# Side-chain swaps in a minibinder against a PadR family protein

The target was a bacterial transcription regulator PadR N-terminal domain-containing protein.

Target sequence: MGNLYRFIEPVVLFLLREKQGSYGYELVGELQAHALTDTRIEKGALYRTLRALEDNGHVVSNWETTGAGPARRHYQLTSSGARHLEEWAEVLDNLARSMTHFVGEIRDRGRGGTERG

Starting binder sequence: SWEARKADLLRNTPLEDVERRAQAFLRELARARPPPVEAFAVFFAIDDADLPPDTRIRILKLMNREMLDYFQQ

All structures and binding effects here were predicted by computer, not measured in a lab.

## Trial 1: Leu60→Lys, Asp69→Pro

Per the model, Leu60→Lys with Asp69→Pro probably lowered affinity sharply from the start. Binder Leu60 had rested against target Trp88 and Val91, while Asp69 had no steady contact. No reliable complex emerged. A charge in that greasy patch or a proline within helix 4 could each explain this.

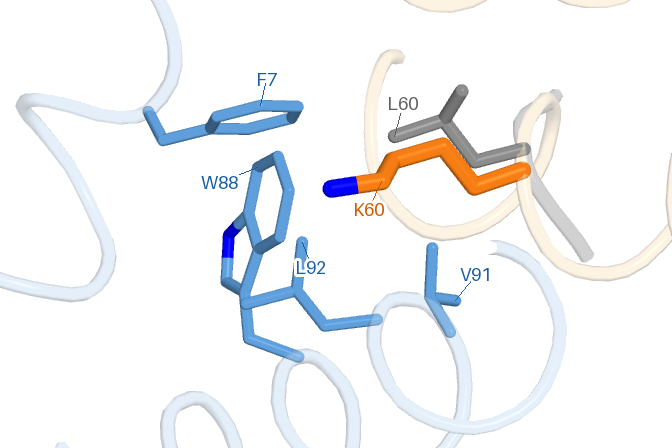
Leu60→Lys overlaid on the earlier pose, old side chain gray and new orange, with target Phe7, Trp88, Val91 and Leu92 blue. Only one of the repeated predictions is pictured each time, with dashes for its possible hydrogen bonds; the text follows the consensus of the predictions, so the two can differ.

## Trial 2: Pro36→Gly, Phe44→Ile, Arg56→Lys

Swapping in Gly36, Ile44 and Lys56 left a much weaker predicted binder, with no dependable placement. Binder Pro36 had touched target Phe102, Phe44 had covered target Arg6, Phe7 and Met99, and Arg56 had salt-bridged target Glu9. Keeping hydrophobicity or charge may not have preserved the fit.

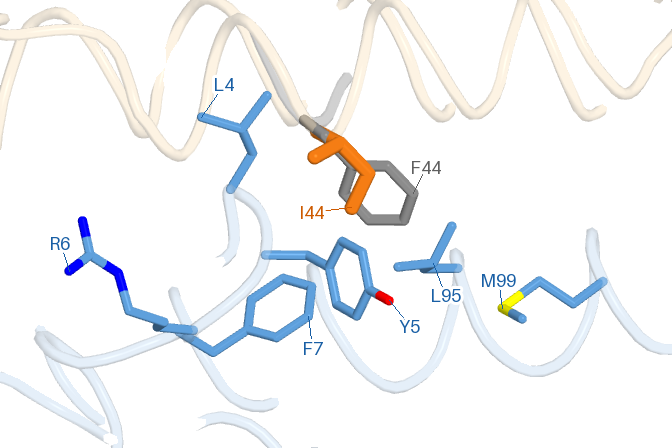
Phe44→Ile with target Arg6, Phe7, Leu95 and Met99.

## Trial 3: Phe44→Gln, Asp54→Gln, Arg56→His

The predicted affinity with Phe44→Gln, Asp54→Gln and Arg56→His trailed far behind the start. The pose was uncertain, but the swaps plausibly disrupted Phe44's packing, Arg56's salt bridge or Asp54's hydrogen bond to target His58.

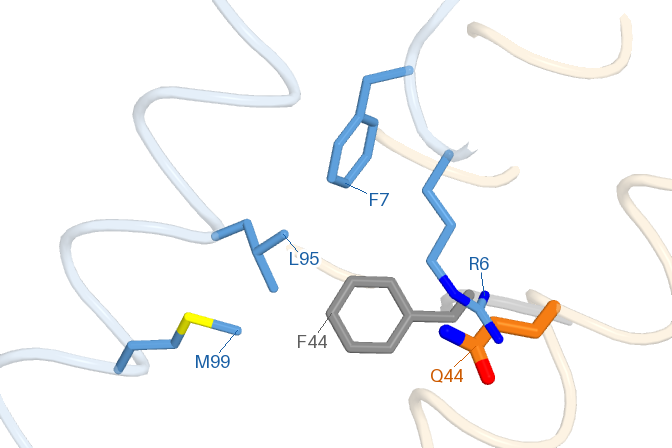
Phe44→Gln overlaid on the earlier pose, with target Arg6, Phe7, Leu95 and Met99.

## Trial 4: Asp47→Ala, Leu68→Gln

Per the model, Asp47→Ala with Leu68→Gln probably boosted affinity. Binder Asp47 had lain against target Arg6 and Phe7, hydrogen-bonding to the latter's backbone, whereas alanine only grazed target Trp88. Position 68 had no steady contact either way, and binder Asn64 picked up target Val91. Removing a charge beside aromatic rings may have outweighed the lost bond, though neither swap was tested alone. Both were carried forward.

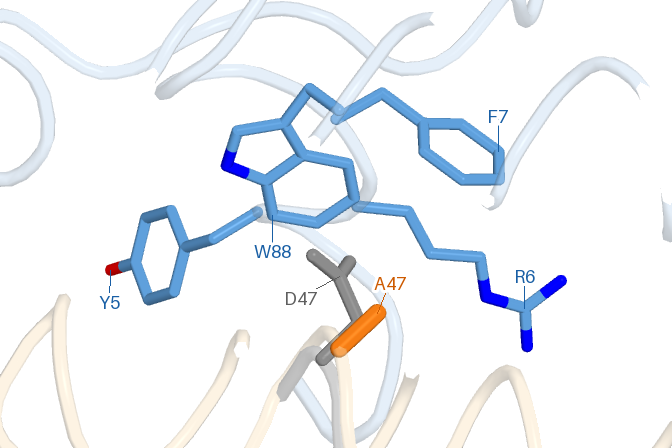
Asp47→Ala with target Tyr5, Arg6, Phe7 and Trp88.

## Trial 5: Pro36→Glu, Asp48→Leu, Pro52→Tyr

Swapping in Glu36, Leu48 and Tyr52 left predicted binding far weaker than in the best design so far, without a trustworthy pose. Leucine could not keep Asp48's salt bridge to target Arg6, and glutamate probably suited target Phe102 poorly. Binder Pro52 had only brushed target Asn56.

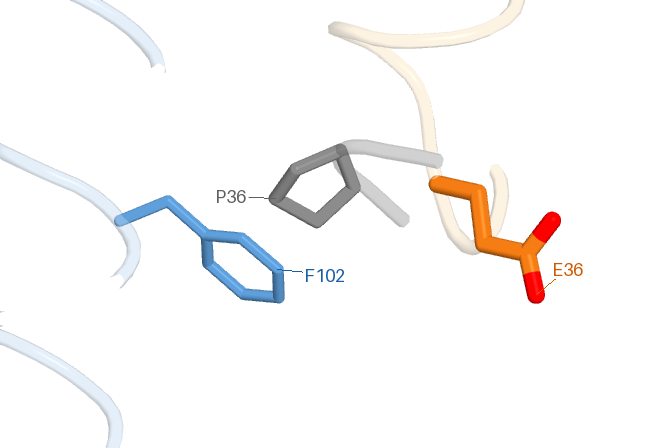
Pro36→Glu overlaid on the earlier pose, with target Phe102.

## Trial 6: Pro36→Val, Phe40→Tyr, Asp54→Ser

The computed affinity with Pro36→Val, Phe40→Tyr and Asp54→Ser fell far short of the best design so far. Val36 still met target Phe102, but Tyr40 lost that ring and hydrogen-bonded to target Ser98. Ser54 kept target His58 but released Asn56, and binder Asp48 lost its salt bridge. The added hydroxyl may have fitted this largely nonpolar patch badly.

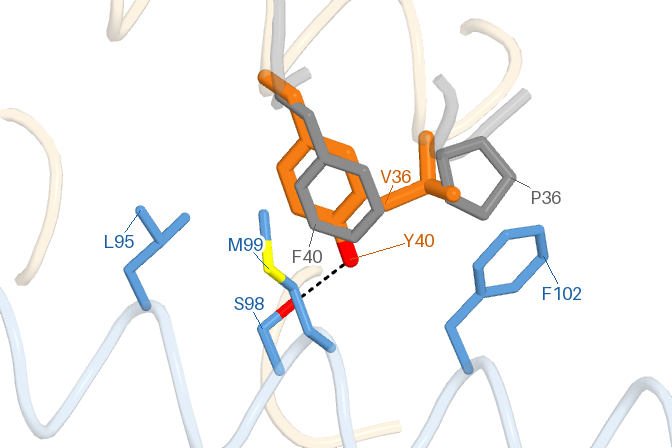
Phe40→Tyr and Pro36→Val with target Leu95, Ser98, Met99 and Phe102.

## Trial 7: Lys6→Ile, Pro36→Ala, Asn64→Ser

Per the model, Lys6→Ile, Pro36→Ala and Asn64→Ser probably raised affinity. Binder position 6 made no steady contact, Ala36 retained target Phe102, and Ser64 added a hydrogen bond to target Asn94. Binder Arg56 lost target Trp88, but Arg65, Met67 and Gln68 gained target Glu90, Ser98 and Asn94 respectively, suggesting that helix 4 sat more snugly. This became the best design so far.

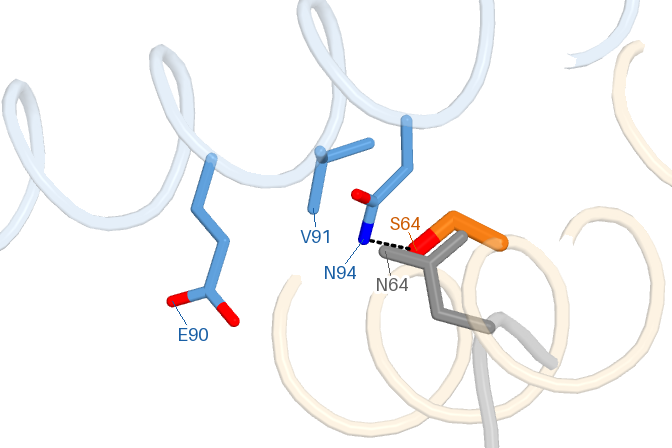
Asn64→Ser with target Glu90, Val91 and Asn94.

## Trial 8: Asp48→Thr, Phe71→Val, Gln72→Phe

Swapping in Thr48, Val71 and Phe72 gave a weaker predicted binder. Thr48 traded the salt bridge with target Arg6 for contact with target Phe7. Phe71 had leaned on target Ser98, His101 and Phe102, whereas the shorter valine only skimmed the first two. Phe72 gave up glutamine's hydrogen bond to target His101 and hardly reached target Arg97.

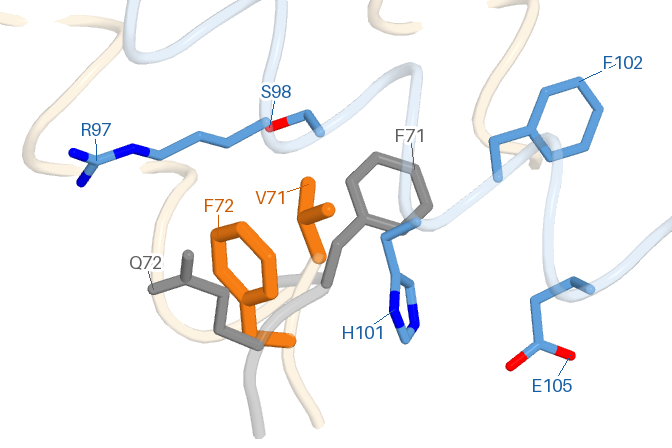
Phe71→Val and Gln72→Phe with target Arg97, Ser98, His101 and Phe102.

## Trial 9: Val37→Pro, Ser64→Asn, Phe71→Leu

The modelled affinity with Val37→Pro, Ser64→Asn and Phe71→Leu exceeded that of the best design so far. Pro37 newly reached target Phe102, while Asn64 kept only packing against target Asn94, and Leu71 only target Ser98. Binder Phe43 gained target Leu92, Arg56 regained target Trp88, and Gln72 bonded to target Asn94's backbone. These gains perhaps outweighed the losses, which included binder Arg65's salt bridge to target Glu90. All three swaps were kept.

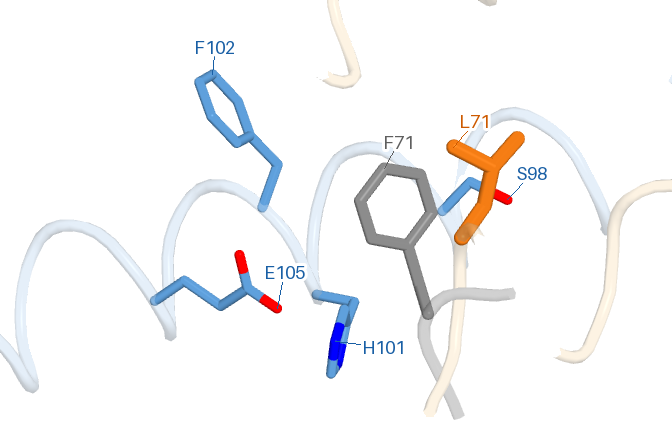
Phe71→Leu with target Ser98, His101, Phe102 and Glu105.

## Trial 10: Ala47→Leu, Asp48→Gln, Lys61→Tyr

Per the model, Ala47→Leu, Asp48→Gln and Lys61→Tyr probably cut affinity greatly. Leu47 spread from target Phe7 to Arg6 and Trp88, and Tyr61 added target Glu90 and Val91. However, the salt bridges from binder Asp48 to target Arg6 and binder Lys61 to target Glu87 vanished. Binder Phe43 and Phe44 also lost packing, perhaps displaced by the added bulk.

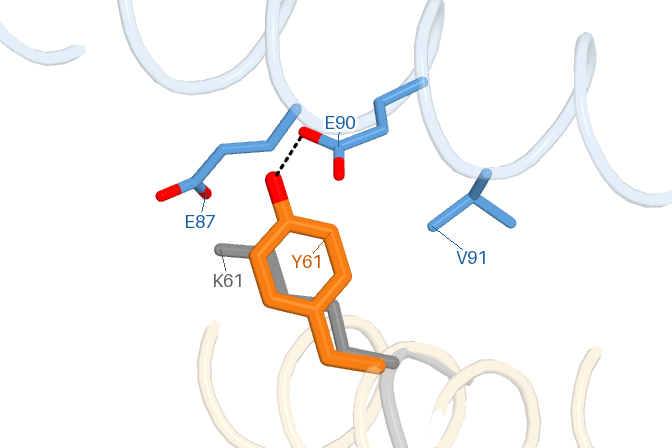
Lys61→Tyr with target Glu87, Glu90 and Val91.

## Trial 11: Phe43→Leu, Asp48→Asn, Gln72→Ser

Swapping in Leu43, Asn48 and Ser72 left the binder much weaker in the prediction. Phe43 had spanned target Phe7, Leu92 and Leu95, but leucine held only Leu95. Neutral Asn48 touched target Arg6 without a salt bridge. Ser72 was apparently too short to keep glutamine's contacts with target Asn94, Arg97 and Ser98.

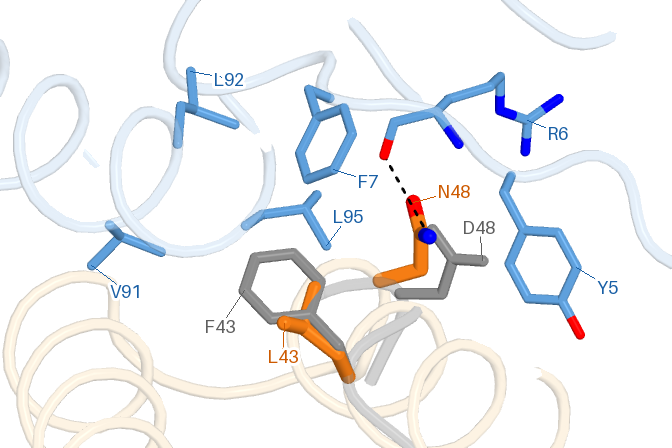
Phe43→Leu and Asp48→Asn with target Arg6, Phe7, Leu92 and Leu95.

## Trial 12: Pro52→Lys, Arg56→Trp, Leu71→Phe

The expected affinity with Pro52→Lys, Arg56→Trp and Leu71→Phe lagged far behind the best design so far, and no convincing complex formed. Tryptophan could not replace Arg56's salt bridge to target Glu9, and losing Pro52 may have loosened the binder's loop. Phe71 had been accommodated earlier, making it a less likely cause.

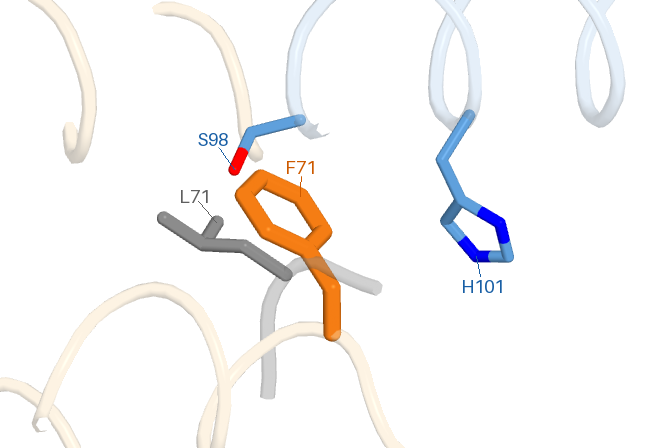
Leu71→Phe overlaid on the earlier pose, with target Ser98 and His101.

## Trial 13: Phe40→Leu, Leu71→Val

Per the model, Phe40→Leu with Leu71→Val probably reduced affinity steeply. Phe40 had nestled among target Leu95, Ser98, Met99 and Phe102, while leucine scarcely reached Leu95. Binder Phe43 and Phe44 lost contacts too. Since Val71 still met target Ser98, the missing ring seemed the likelier cause.

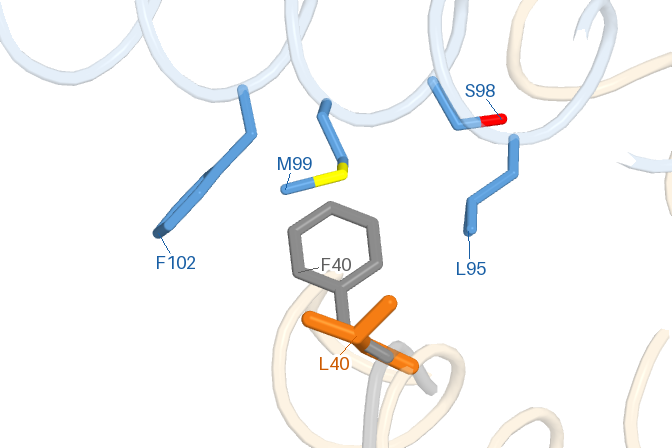
Phe40→Leu with target Leu95, Ser98, Met99 and Phe102.

## Trial 14: Asp48→Leu, Lys61→Glu

Swapping in Leu48 and Glu61 produced a far weaker predicted binder that could not be placed reliably. The old residues had salt-bridged target Arg6 and Glu87 respectively. Leucine removed one charge, and glutamate reversed the other, probably repelling target Glu87.

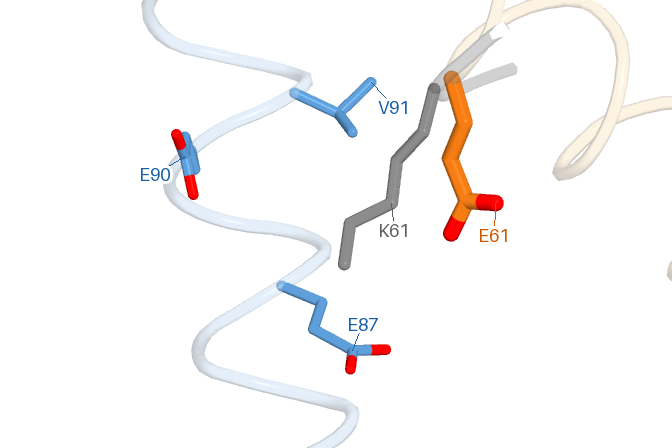
Lys61→Glu with target Glu87, Glu90 and Val91.

## Trial 15: Pro37→Glu, Gln68→Lys, Leu71→Phe

The predicted affinity with Pro37→Glu, Gln68→Lys and Leu71→Phe trailed that of the best design so far. Charged Glu37 only grazed target Phe102, where proline had packed. Position 68 still lacked a steady partner, and Phe71, like leucine, met only target Ser98. Binder Phe43 also lost target Leu92, and Gln72 its hydrogen bonding to target Asn94.

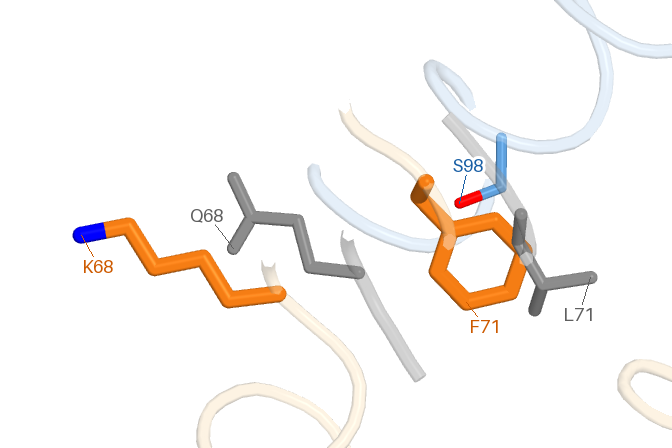
Leu71→Phe and Gln68→Lys with target Ser98.

## Trial 16: Phe43→Leu, Phe44→Gln, Pro53→Leu

Per the model, Phe43→Leu, Phe44→Gln and Pro53→Leu probably lowered affinity drastically, leaving the pose unresolved. Both rings had covered target Phe7 and Leu95, and Pro53 had tucked against target Glu9, Ala52, Leu53 and Asn56. Lost aromatic packing or crowding by Leu53 could have been responsible.

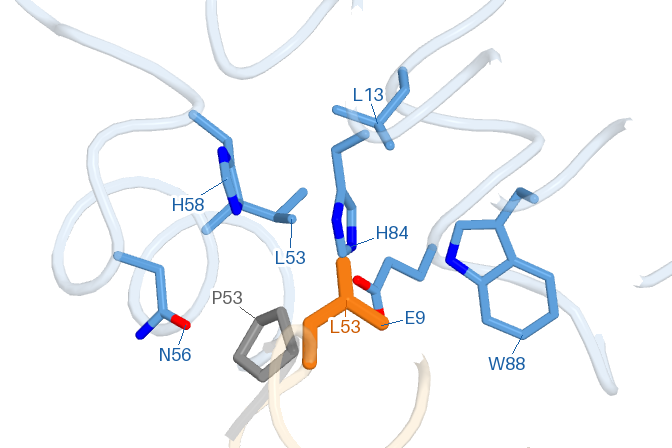
Pro53→Leu overlaid on the earlier pose, with target Glu9, Leu53 and Asn56.

## The final design and what this target wants

The best design overall came from trial 9 and was predicted to bind far better than the start. It carried Lys6→Ile, Pro36→Ala, Val37→Pro, Asp47→Ala, Leu68→Gln and Phe71→Leu.

Final binder sequence: SWEARIADLLRNTPLEDVERRAQAFLRELARARPPAPEAFAVFFAIADADLPPDTRIRILKLMNREMQDYLQQ

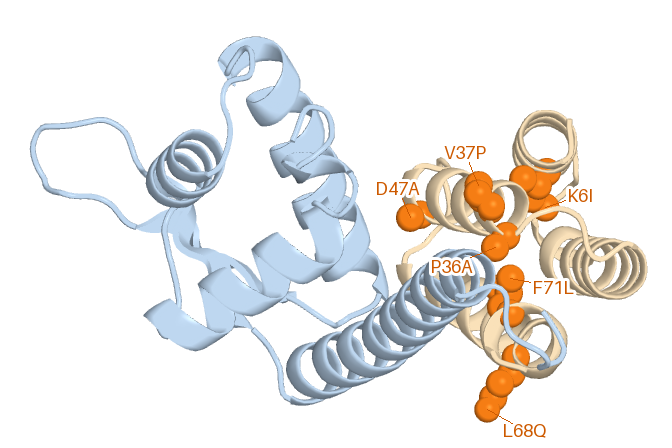
The final complex, with the target pale blue, the binder pale orange and side chains that differ from the start as orange spheres.

Swaps always came in groups, so individual preferences remained inferences. On binder helix 3, the predictions favored phenylalanines at 40, 43 and 44 over the nonpolar surface of target Phe7, Leu92, Leu95, Met99 and Phe102. Beside these they favored compact Ala36, Pro37 and Ala47, plus an acidic residue at 48 for target Arg6.

On helix 4, they favored keeping Pro53 and Asp54 against target Asn56, nonpolar Ile57 (never varied) and Leu60 against target Trp88 and Val91, and positive Arg56 and Lys61 opposite target Glu9 and Glu87. Leucine at 71 and a hydrogen-bonding glutamine at 72 suited the area around target Ser98.

The predictions disfavored designs that replaced the central phenylalanines, put charges against nonpolar patches, or gave up the salt bridges at binder positions 48, 56 and 61, even when bulkier side chains added contacts.